# Substitutions in a nanobody against a sponge PB1 domain-containing protein

The target is a PB1 domain-containing protein from Heteroscleromorpha.

Target sequence: MSLIVKASLYGNWGRPEPLETRRFSIDQEVATSFTYLTQKLAQVFSNLEADKIIVTYADADGDKVTISTDDELTEALSQFDGTIFRIAIKSKLIANYYA

Starting nanobody, numbered sequentially along the chain: QVQLQESGGGLVQAGGSLRLSCAASGTTDRIIRMGWYRQAPGKEREFVATILFVGVARYADSVKGRFTISRDNAKNTVYLQMNSLKPEDTAVYYCAVKVRDPGNDDLASTYWGQGTQVTVSS

Structure prediction before any mutation:
Amino acid sequence: MSLIVKASLYGNWGRPEPLETRRFSIDQEVATSFTYLTQKLAQVFSNLEADKIIVTYADADGDKVTISTDDELTEALSQFDGTIFRIAIKSKLIANYYA
Amino acid sequence: QVQLQESGGGLVQAGGSLRLSCAASGTTDRIIRMGWYRQAPGKEREFVATILFVGVARYADSVKGRFTISRDNAKNTVYLQMNSLKPEDTAVYYCAVKVRDPGNDDLASTYWGQGTQVTVSS
């Protein structure tokens, strides 16, 4: 059995629409590992580095809550009531640009 | 299709303990969470505890610290260990299982047990 995740990548410029949304699964043995989650995100999304990914979810009040540790991931999963675990991600990388 | 078999209810004095069990059978490979709800006479059904297939549990505030939910994934069985029972815990307890729909991971159906009576006497 696996946790199904949809991750939506947002730009650093405050636009409301995601740049990209990806679906993947995480095995139960590693579903509460934040390191595994960020490594998986870096594999799924091109040009992301695992240690530069900011992860948030929407709690029951609609607030964006950061996940940065195993305990915070476990808390997010404890509130999860749907069929697909939905997270928002951003890159910490400076908006360096080809101009 | 999922069928549920509940057991473990009964009569107990305040301060006592009971353990509820709910075994799921049928098409169980798409179960995403299992849980317990309860309904006292004249009241609406209320949440008690739920456990995600990855083992992450959540509890109603009224039972936190007294009740423990656990599951055996190999048996597709969820348990509710109820300690320090109070007369206010008297209710019919229902097992609930959320199962991802065939062919559509965005949708799920909830299956309910028949319920088991728990009565806590003062």
């Amino acid at each position: 059995m696996s946790l199904i995740v949809k991750a939506s990548l947002y730009g650093n410029w405050g636009r409301p629409e995601p740049l990209e949304t990806r679906r993947f699964s995480i095995d139960q043995e590693v579903a509460t590992s934040f390191t595994y989650l960020t490594q998986k995100l870096a594999q799924v999304f091109s040009n992301l580095e695992a240690d530069k990914i900011i992860v948030t979810y929407a709690d029951a009040d609609g607030d964006k809550v950061t996940i940065s540790t195993d305990d915070e991931l476990t808390e997010a999963l404890s509130q999860f009531d749907g069929t697909i675990f939905r997270i928002a991600i951003k890159s910490k990388l400076i908006a360096n640009y080809y101009a | 299709q999922v069928q549920l078999q509940e057991s473990g209810g009964g009569l107990v004095q305040a301060g006592g303990s009971l353990r509820l069990s709910c075994a799921a059978s049928g098409t169980t490979d798409r179960i995403i969470r299992m849980g317990w709800y309860r309904q006292a006479p004249g009241k609406e059904r209320e949440f008690v505890a739920t456990i995600l297939f990855v083992g992450v549990a959540r509890y109603a505030d009224s039972v936190k610290g007294r009740f423990t939910i656990s599951r055996d994934n190999a048996k597709n069985t969820v348990y509710l260990q109820m300690n320090s029972l109070k007369p206010e815990d008297t209710a019919v307890y229902y097992c609930a299982v959320k199962v991802r729909d065939p062919g559509n991971d965005d949708l799920a159906s909830t299956y309910w047990g028949q319920g088991t009576q728990v009565t806590v006497s003062s």

All structures and changes in binding described here are computational predictions, not laboratory measurements.

## 1. L52E and L107F

With L52E in CDR2 and L107F in CDR3, predicted binding comes out weaker than for the starting design, which remains the current lead. The binder's L52 rests against the target's L77 and F80, while its L107 only grazes target T83. The variant cannot be placed reliably. A carboxylate probably suits the hydrophobic patch poorly, although the two substitutions cannot be judged separately.

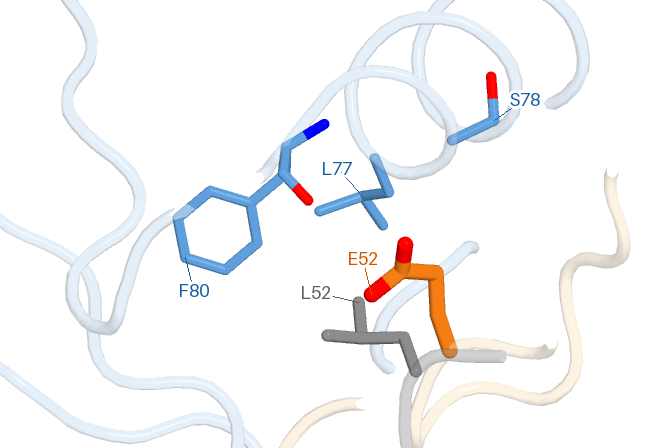
L52E beside target L77, S78 and F80, with the old side chain in gray, the new one in orange and target residues in blue. Here and below, any dashes link polar atoms that lie close in one sampled model; the text follows the consensus of the predictions, so the two can differ.

## 2. I31V and R33E

The CDR1 pair I31V and R33E is predicted to be beneficial and gives a new lead. Valine, like isoleucine, just brushes target M1. R33 hydrogen-bonds to the backbone of target F80 and lies against D81, whereas E33 keeps no stable contact.

Elsewhere, binder K98 trades a hydrogen bond to the D81 backbone for a salt bridge with that residue. Binder D29 gains a bond to the target backbone at M1, R100 shifts its bond from T83 to S2, and D106 loses a salt bridge with target K6. This round alone cannot credit either substitution.

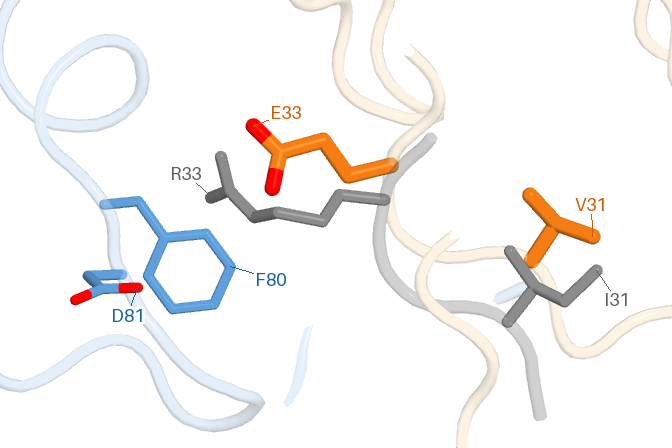
R33E and I31V, with target F80 and D81.

## 3. V54T

V54T in CDR2 produces looser predicted binding than the current lead and is set aside. Valine sits against target Q28 and A31. Threonine is similar in size but replaces a methyl group with a hydroxyl, and no dependable arrangement of the complex emerges to explain the decline.

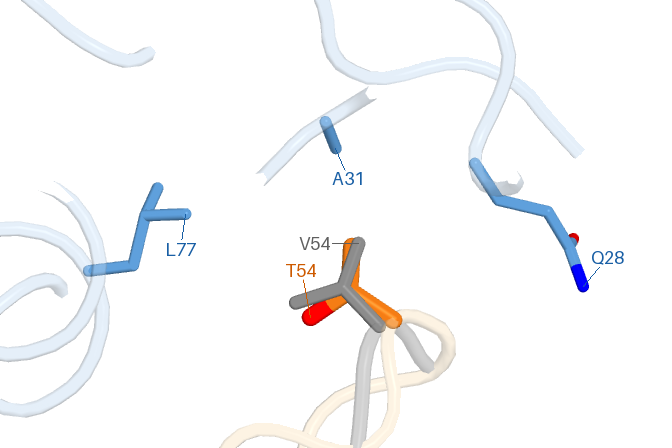
V54T near target Q28, A31 and L77.

## 4. R100M and D106E

Together, R100M and D106E in CDR3 are expected to leave the complex about as strong as before, so the lead stands. R100 touches target M1 and hydrogen-bonds to the S2 backbone, while methionine lies against I4 and T83 instead. D106 forms a salt bridge with target R23, bonds through its backbone to T83 and touches I84. Glutamate keeps the I84 contact but pairs with K6.

The binder also loses the D29 bond to target M1 and the R58 contact with target S78. A retained acid, with an alternative basic partner, may help the pair break even.

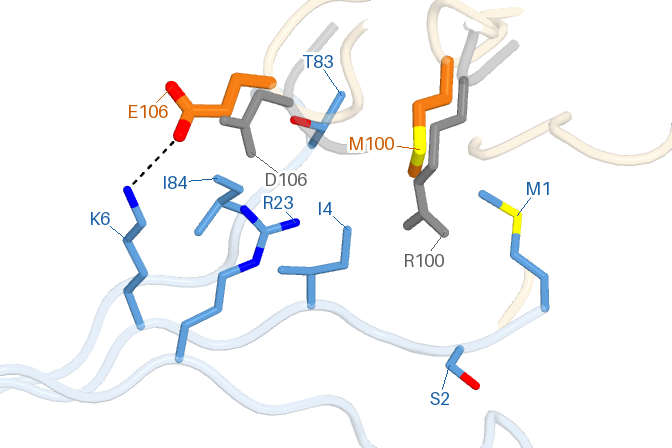
D106E and R100M among target M1, S2, I4, K6, R23, T83 and I84.

## 5. V31A and D105Y

Under V31A in CDR1 and D105Y in CDR3, predicted affinity drops sharply, and neither is kept. V31 makes only glancing contact with target M1, and the D105 backbone hydrogen-bonds to target T83. The variant's position is uncertain. Exchanging a small acid for a bulky ring near target R23 could be costly, but the alanine may also contribute.

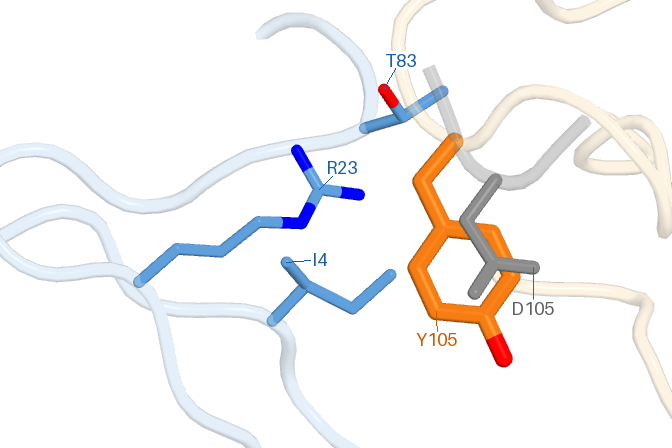
D105Y laid onto the earlier design's pose, with target I4, R23 and T83.

## 6. R100Y

The prediction places R100Y far below the current lead. Arginine at this CDR3 position reaches target M1 and the S2 backbone, but the tyrosine variant has no well-defined binding mode. Since methionine is tolerated alongside D106E, the difficulty may be the rigid ring more than the lost charge.

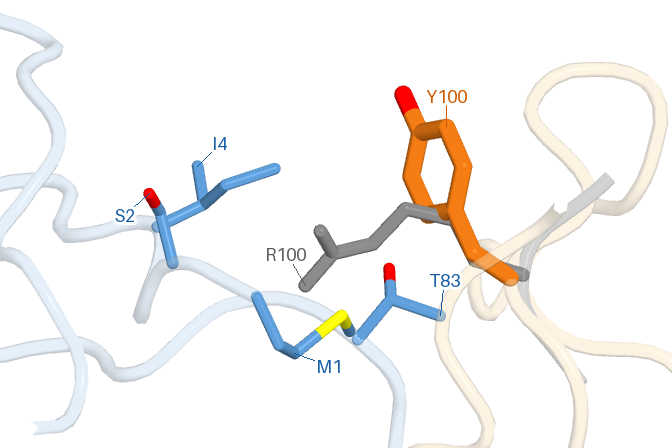
R100Y laid onto the earlier design's pose, with target M1, S2, I4 and T83.

## 7. V31L

With V31L, modelled binding is much weaker, and the lead keeps valine. The variant cannot be positioned with confidence, and valine's marginal contact with target M1 does not explain so large a loss. Valine and the original isoleucine both branch at the β-carbon, unlike leucine, so the shape of CDR1 may be involved.

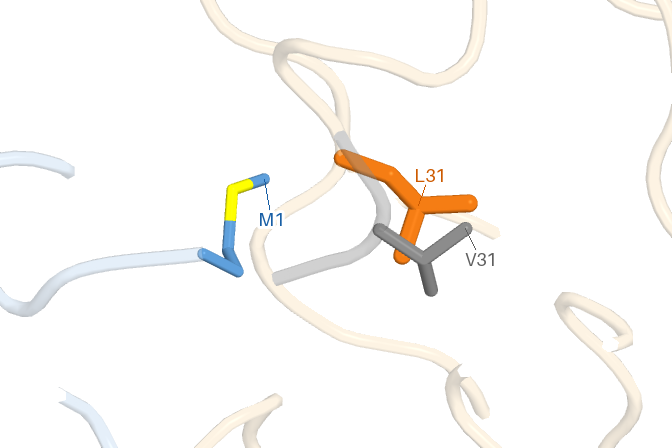
V31L beside target M1.

## 8. D106L

D106L is predicted to be strongly detrimental and is rejected. The aspartate engages target R23, T83 and I84, while the leucine variant yields no reliable complex. Leucine could in principle lie against I84, but it cannot form a salt bridge. The tolerance of glutamate in round 4 suggests that charge matters here.

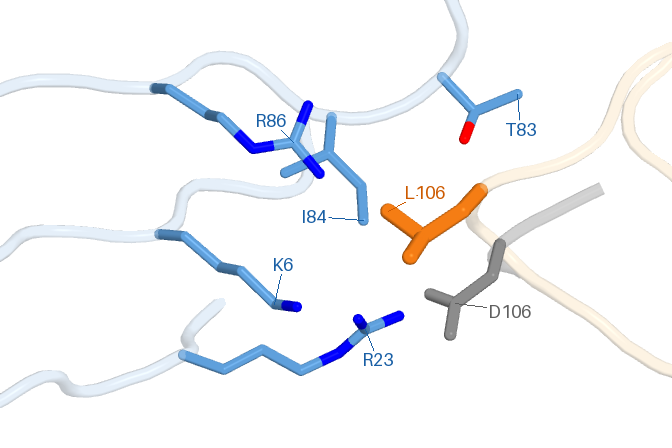
D106L laid onto the earlier design's pose, with target K6, R23, T83, I84 and R86.

## 9. F53W and A108P

F53W in CDR2 with A108P in CDR3 produces far looser predicted binding, leaving the lead unchanged. F53 nestles among target M1, S2, L3 and Q28, whereas A108 only skims target T83. The variant's placement is unresolved. Tryptophan may be too large for the site, or proline may distort CDR3.

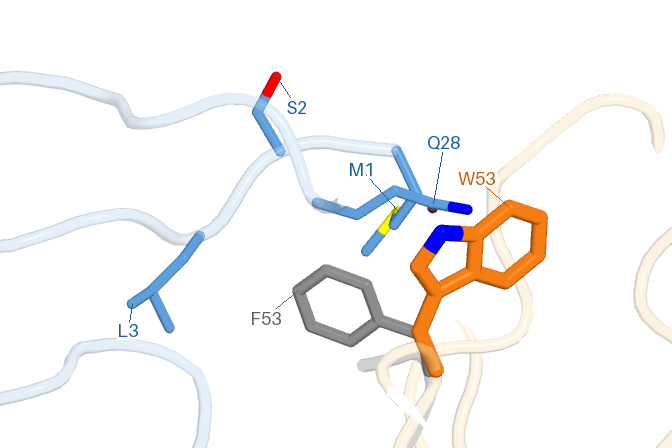
F53W laid onto the earlier design's pose, with target M1, S2, L3 and Q28.

## 10. E33R

E33R is expected to strengthen the complex and is carried forward. Where glutamate has no lasting contact, the restored arginine hydrogen-bonds to the backbone of target F80. Binder K98 regains its bond to the D81 backbone, although D105 loses its bond to T83. A cationic hydrogen-bond donor plausibly suits this loop, with its backbone carbonyls and acidic D81.

The lead now differs from the start only by I31V. The predicted gain in round 2 therefore appears to come from valine, despite R33E.

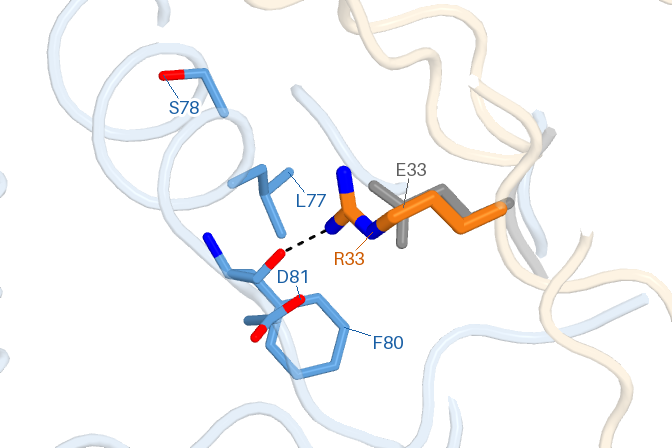
E33R with target L77, S78, F80 and D81.

## 11. S109Y

Under S109Y in CDR3, predicted affinity goes down, so serine stays. Neither side chain holds a contact with the target, and binder R100 actually gains a hydrogen bond to the T83 backbone. The contacts do not account for the decline.

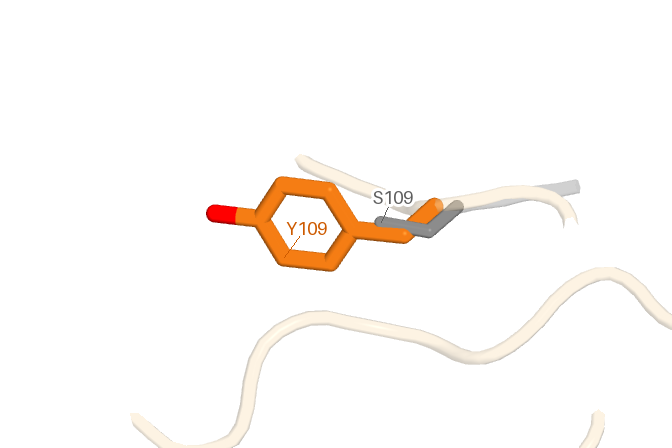
S109Y, with no target residue close enough to be drawn.

## 12. A108V

Modelling places A108V level with the current lead, and it is not adopted. Alanine grazes target T83, while the larger valine settles against G82. Binder R100 and D105 gain hydrogen bonds to T83, but D106 loses its own, I32 loses contact with T83, and K98 loses its bond to the D81 backbone. These changes seem to cancel.

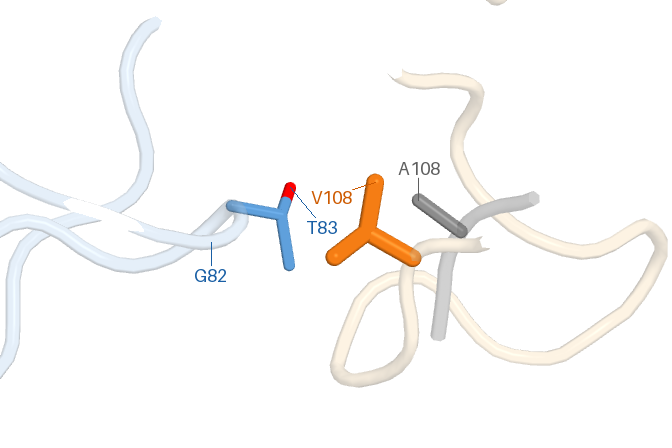
A108V beside target G82 and T83.

## 13. L52Y

With L52Y, computed binding comes out far weaker, and leucine is retained. Its contacts with target L77 and F80 give way to an uncertain placement of the binder. Tyrosine is larger and has a polar tip, and glutamate also features in an unfavorable variant, so this patch probably prefers a compact, nonpolar partner.

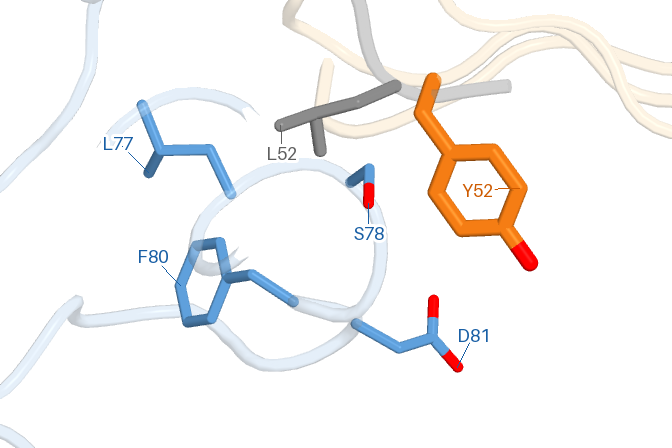
L52Y with target L77, S78, F80 and D81.

## 14. R58L

The predicted verdict on R58L in CDR2 is strongly detrimental, and the lead stands. Arginine lies against target S78 and, in the starting design, also hydrogen-bonds to its backbone. The leucine variant finds no convincing fit. Its shorter, nonpolar side chain may be a poor match for this polar end of the target helix.

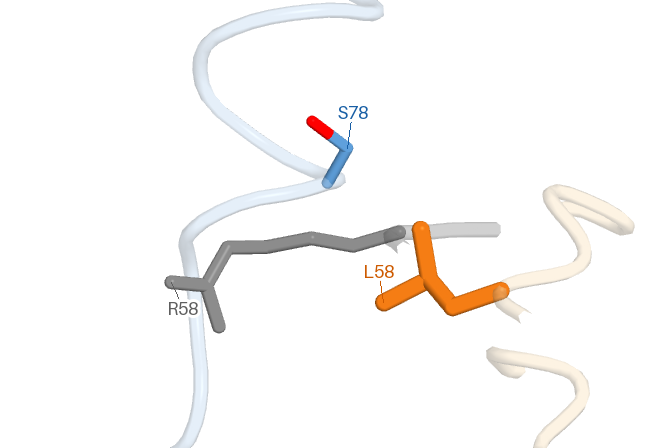
R58L beside target S78.

## 15. D105E and L107T

D105E and L107T in CDR3 produce tighter predicted binding, and both enter the lead. Glutamate preserves the aspartate's contact with target I4 and adds a salt bridge with R23, presumably through its extra methylene of reach. Threonine, like leucine, only brushes target T83, and binder R100 gains a hydrogen bond to the T83 backbone. The salt bridge is an attractive explanation, but neither substitution is tested alone.

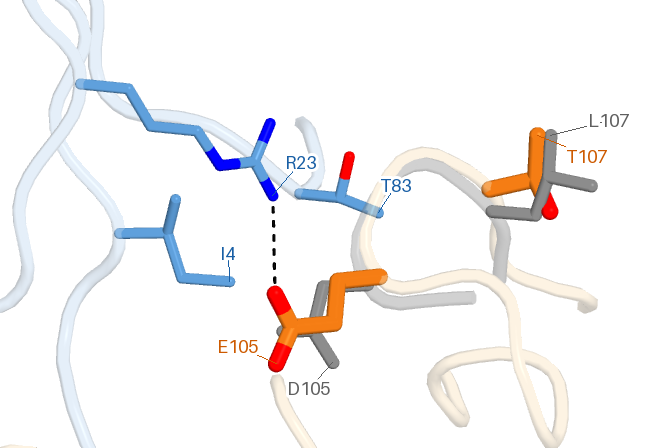
D105E and L107T with target I4, R23 and T83.

## 16. V54T

Applied to the current lead, V54T is expected to strengthen the complex and is kept. Threonine meets target Q28 and A31 more lightly than valine does, and binder R100 loses contact with target I4, so the contacts do not explain the gain. The same substitution is unfavorable in round 3, before E33R, D105E and L107T. Its effect seems to depend on the rest of the binder.

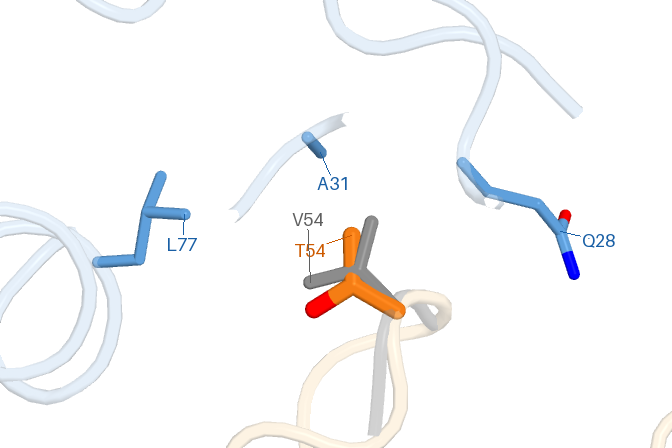
V54T with target Q28, A31 and L77.

## 17. N104D

Under N104D in CDR3, predicted affinity holds steady, and the lead keeps asparagine. Neither residue makes a persistent contact with the target. The added negative charge probably achieves little because it has no partner.

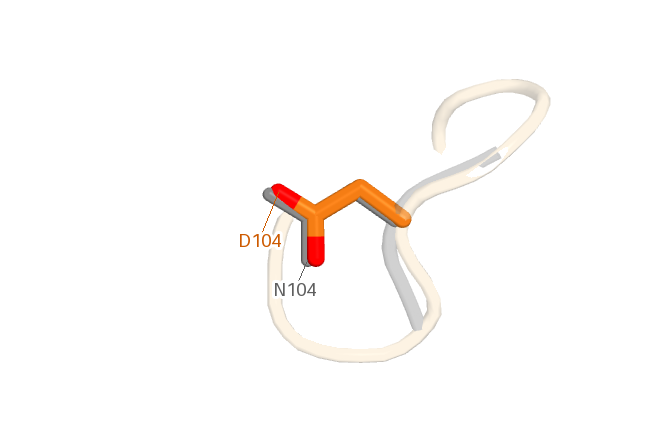
N104D, with no target residue near enough to be drawn.

## 18. D106V

D106V ranks far below the current lead in predicted binding and is discarded. Valine keeps the backbone hydrogen bond to target T83 and the contact with I84, but loses the salt bridge with R23. The binder also loses the R58 contact with S78, the K98 salt bridge with D81 and the R100 bond to T83. Taken with the leucine and glutamate variants, this suggests that an acid at 106 helps hold the wider interface in place.

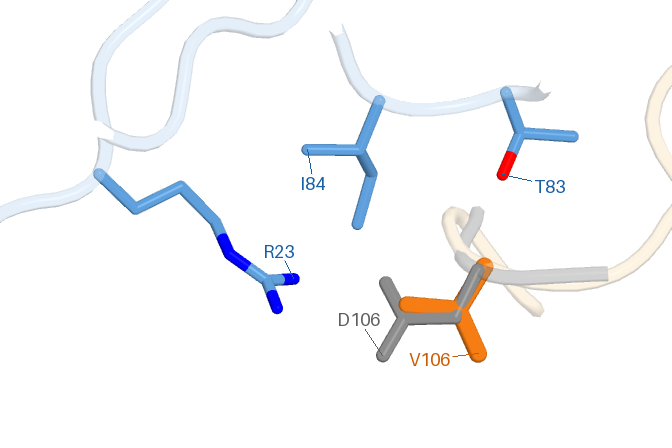
D106V with target R23, T83 and I84.

## 19. F53M

With F53M, predicted binding comes out much weaker, so phenylalanine stays. Methionine still reaches target M1 and L3 but no longer meets S2 or Q28. Binder K98 loses its salt bridge with target D81, and new contacts from R33 to D81 and from R100 to I4 apparently fail to compensate. A flat ring probably fills this site better than a flexible chain.

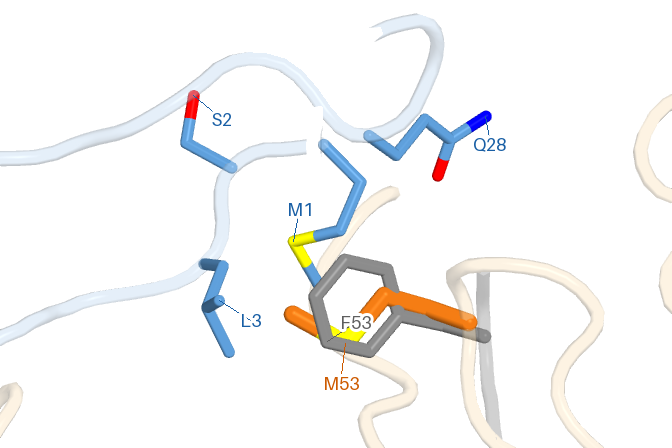
F53M among target M1, S2, L3 and Q28.

## The final design and what the target favors

The best design is the lead from round 16, carrying I31V, V54T, D105E and L107T. It is predicted to bind far better than the start, with a confidently modelled interface.

Final sequence: QVQLQESGGGLVQAGGSLRLSCAASGTTDRVIRMGWYRQAPGKEREFVATILFTGVARYADSVKGRFTISRDNAKNTVYLQMNSLKPEDTAVYYCAVKVRDPGNEDTASTYWGQGTQVTVSS

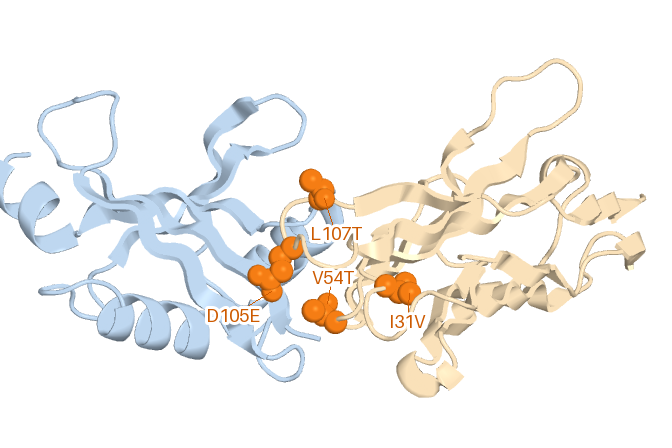
The final complex, with the target in pale blue, the binder in pale orange and side chains that differ from the start as orange spheres.

In CDR2, the predictions favor closely fitted hydrophobic side chains: leucine at 52 against target L77 and F80, and phenylalanine at 53 against M1, S2, L3 and Q28. Binder V56, on the target helix at T74, L77 and S78, and I32, on T83, add contacts but are never varied.

Around the target's helix end and following loop, they favor long, basic side chains. Binder R33 and R58 hydrogen-bond to the backbone at L77, S78 and F80, R100 does so at T83, and K98, also never varied, pairs with D81. Facing target R23, the favored residues are acids at binder positions 105 and 106. At the margins, valine is preferred at 31, and threonine at 54 helps only in the later background.

The predictions argue against hydrophobic replacements at 106, tyrosine at 52, 100 or 109, methionine at 53, leucine at 31 or 58, and glutamate at 33.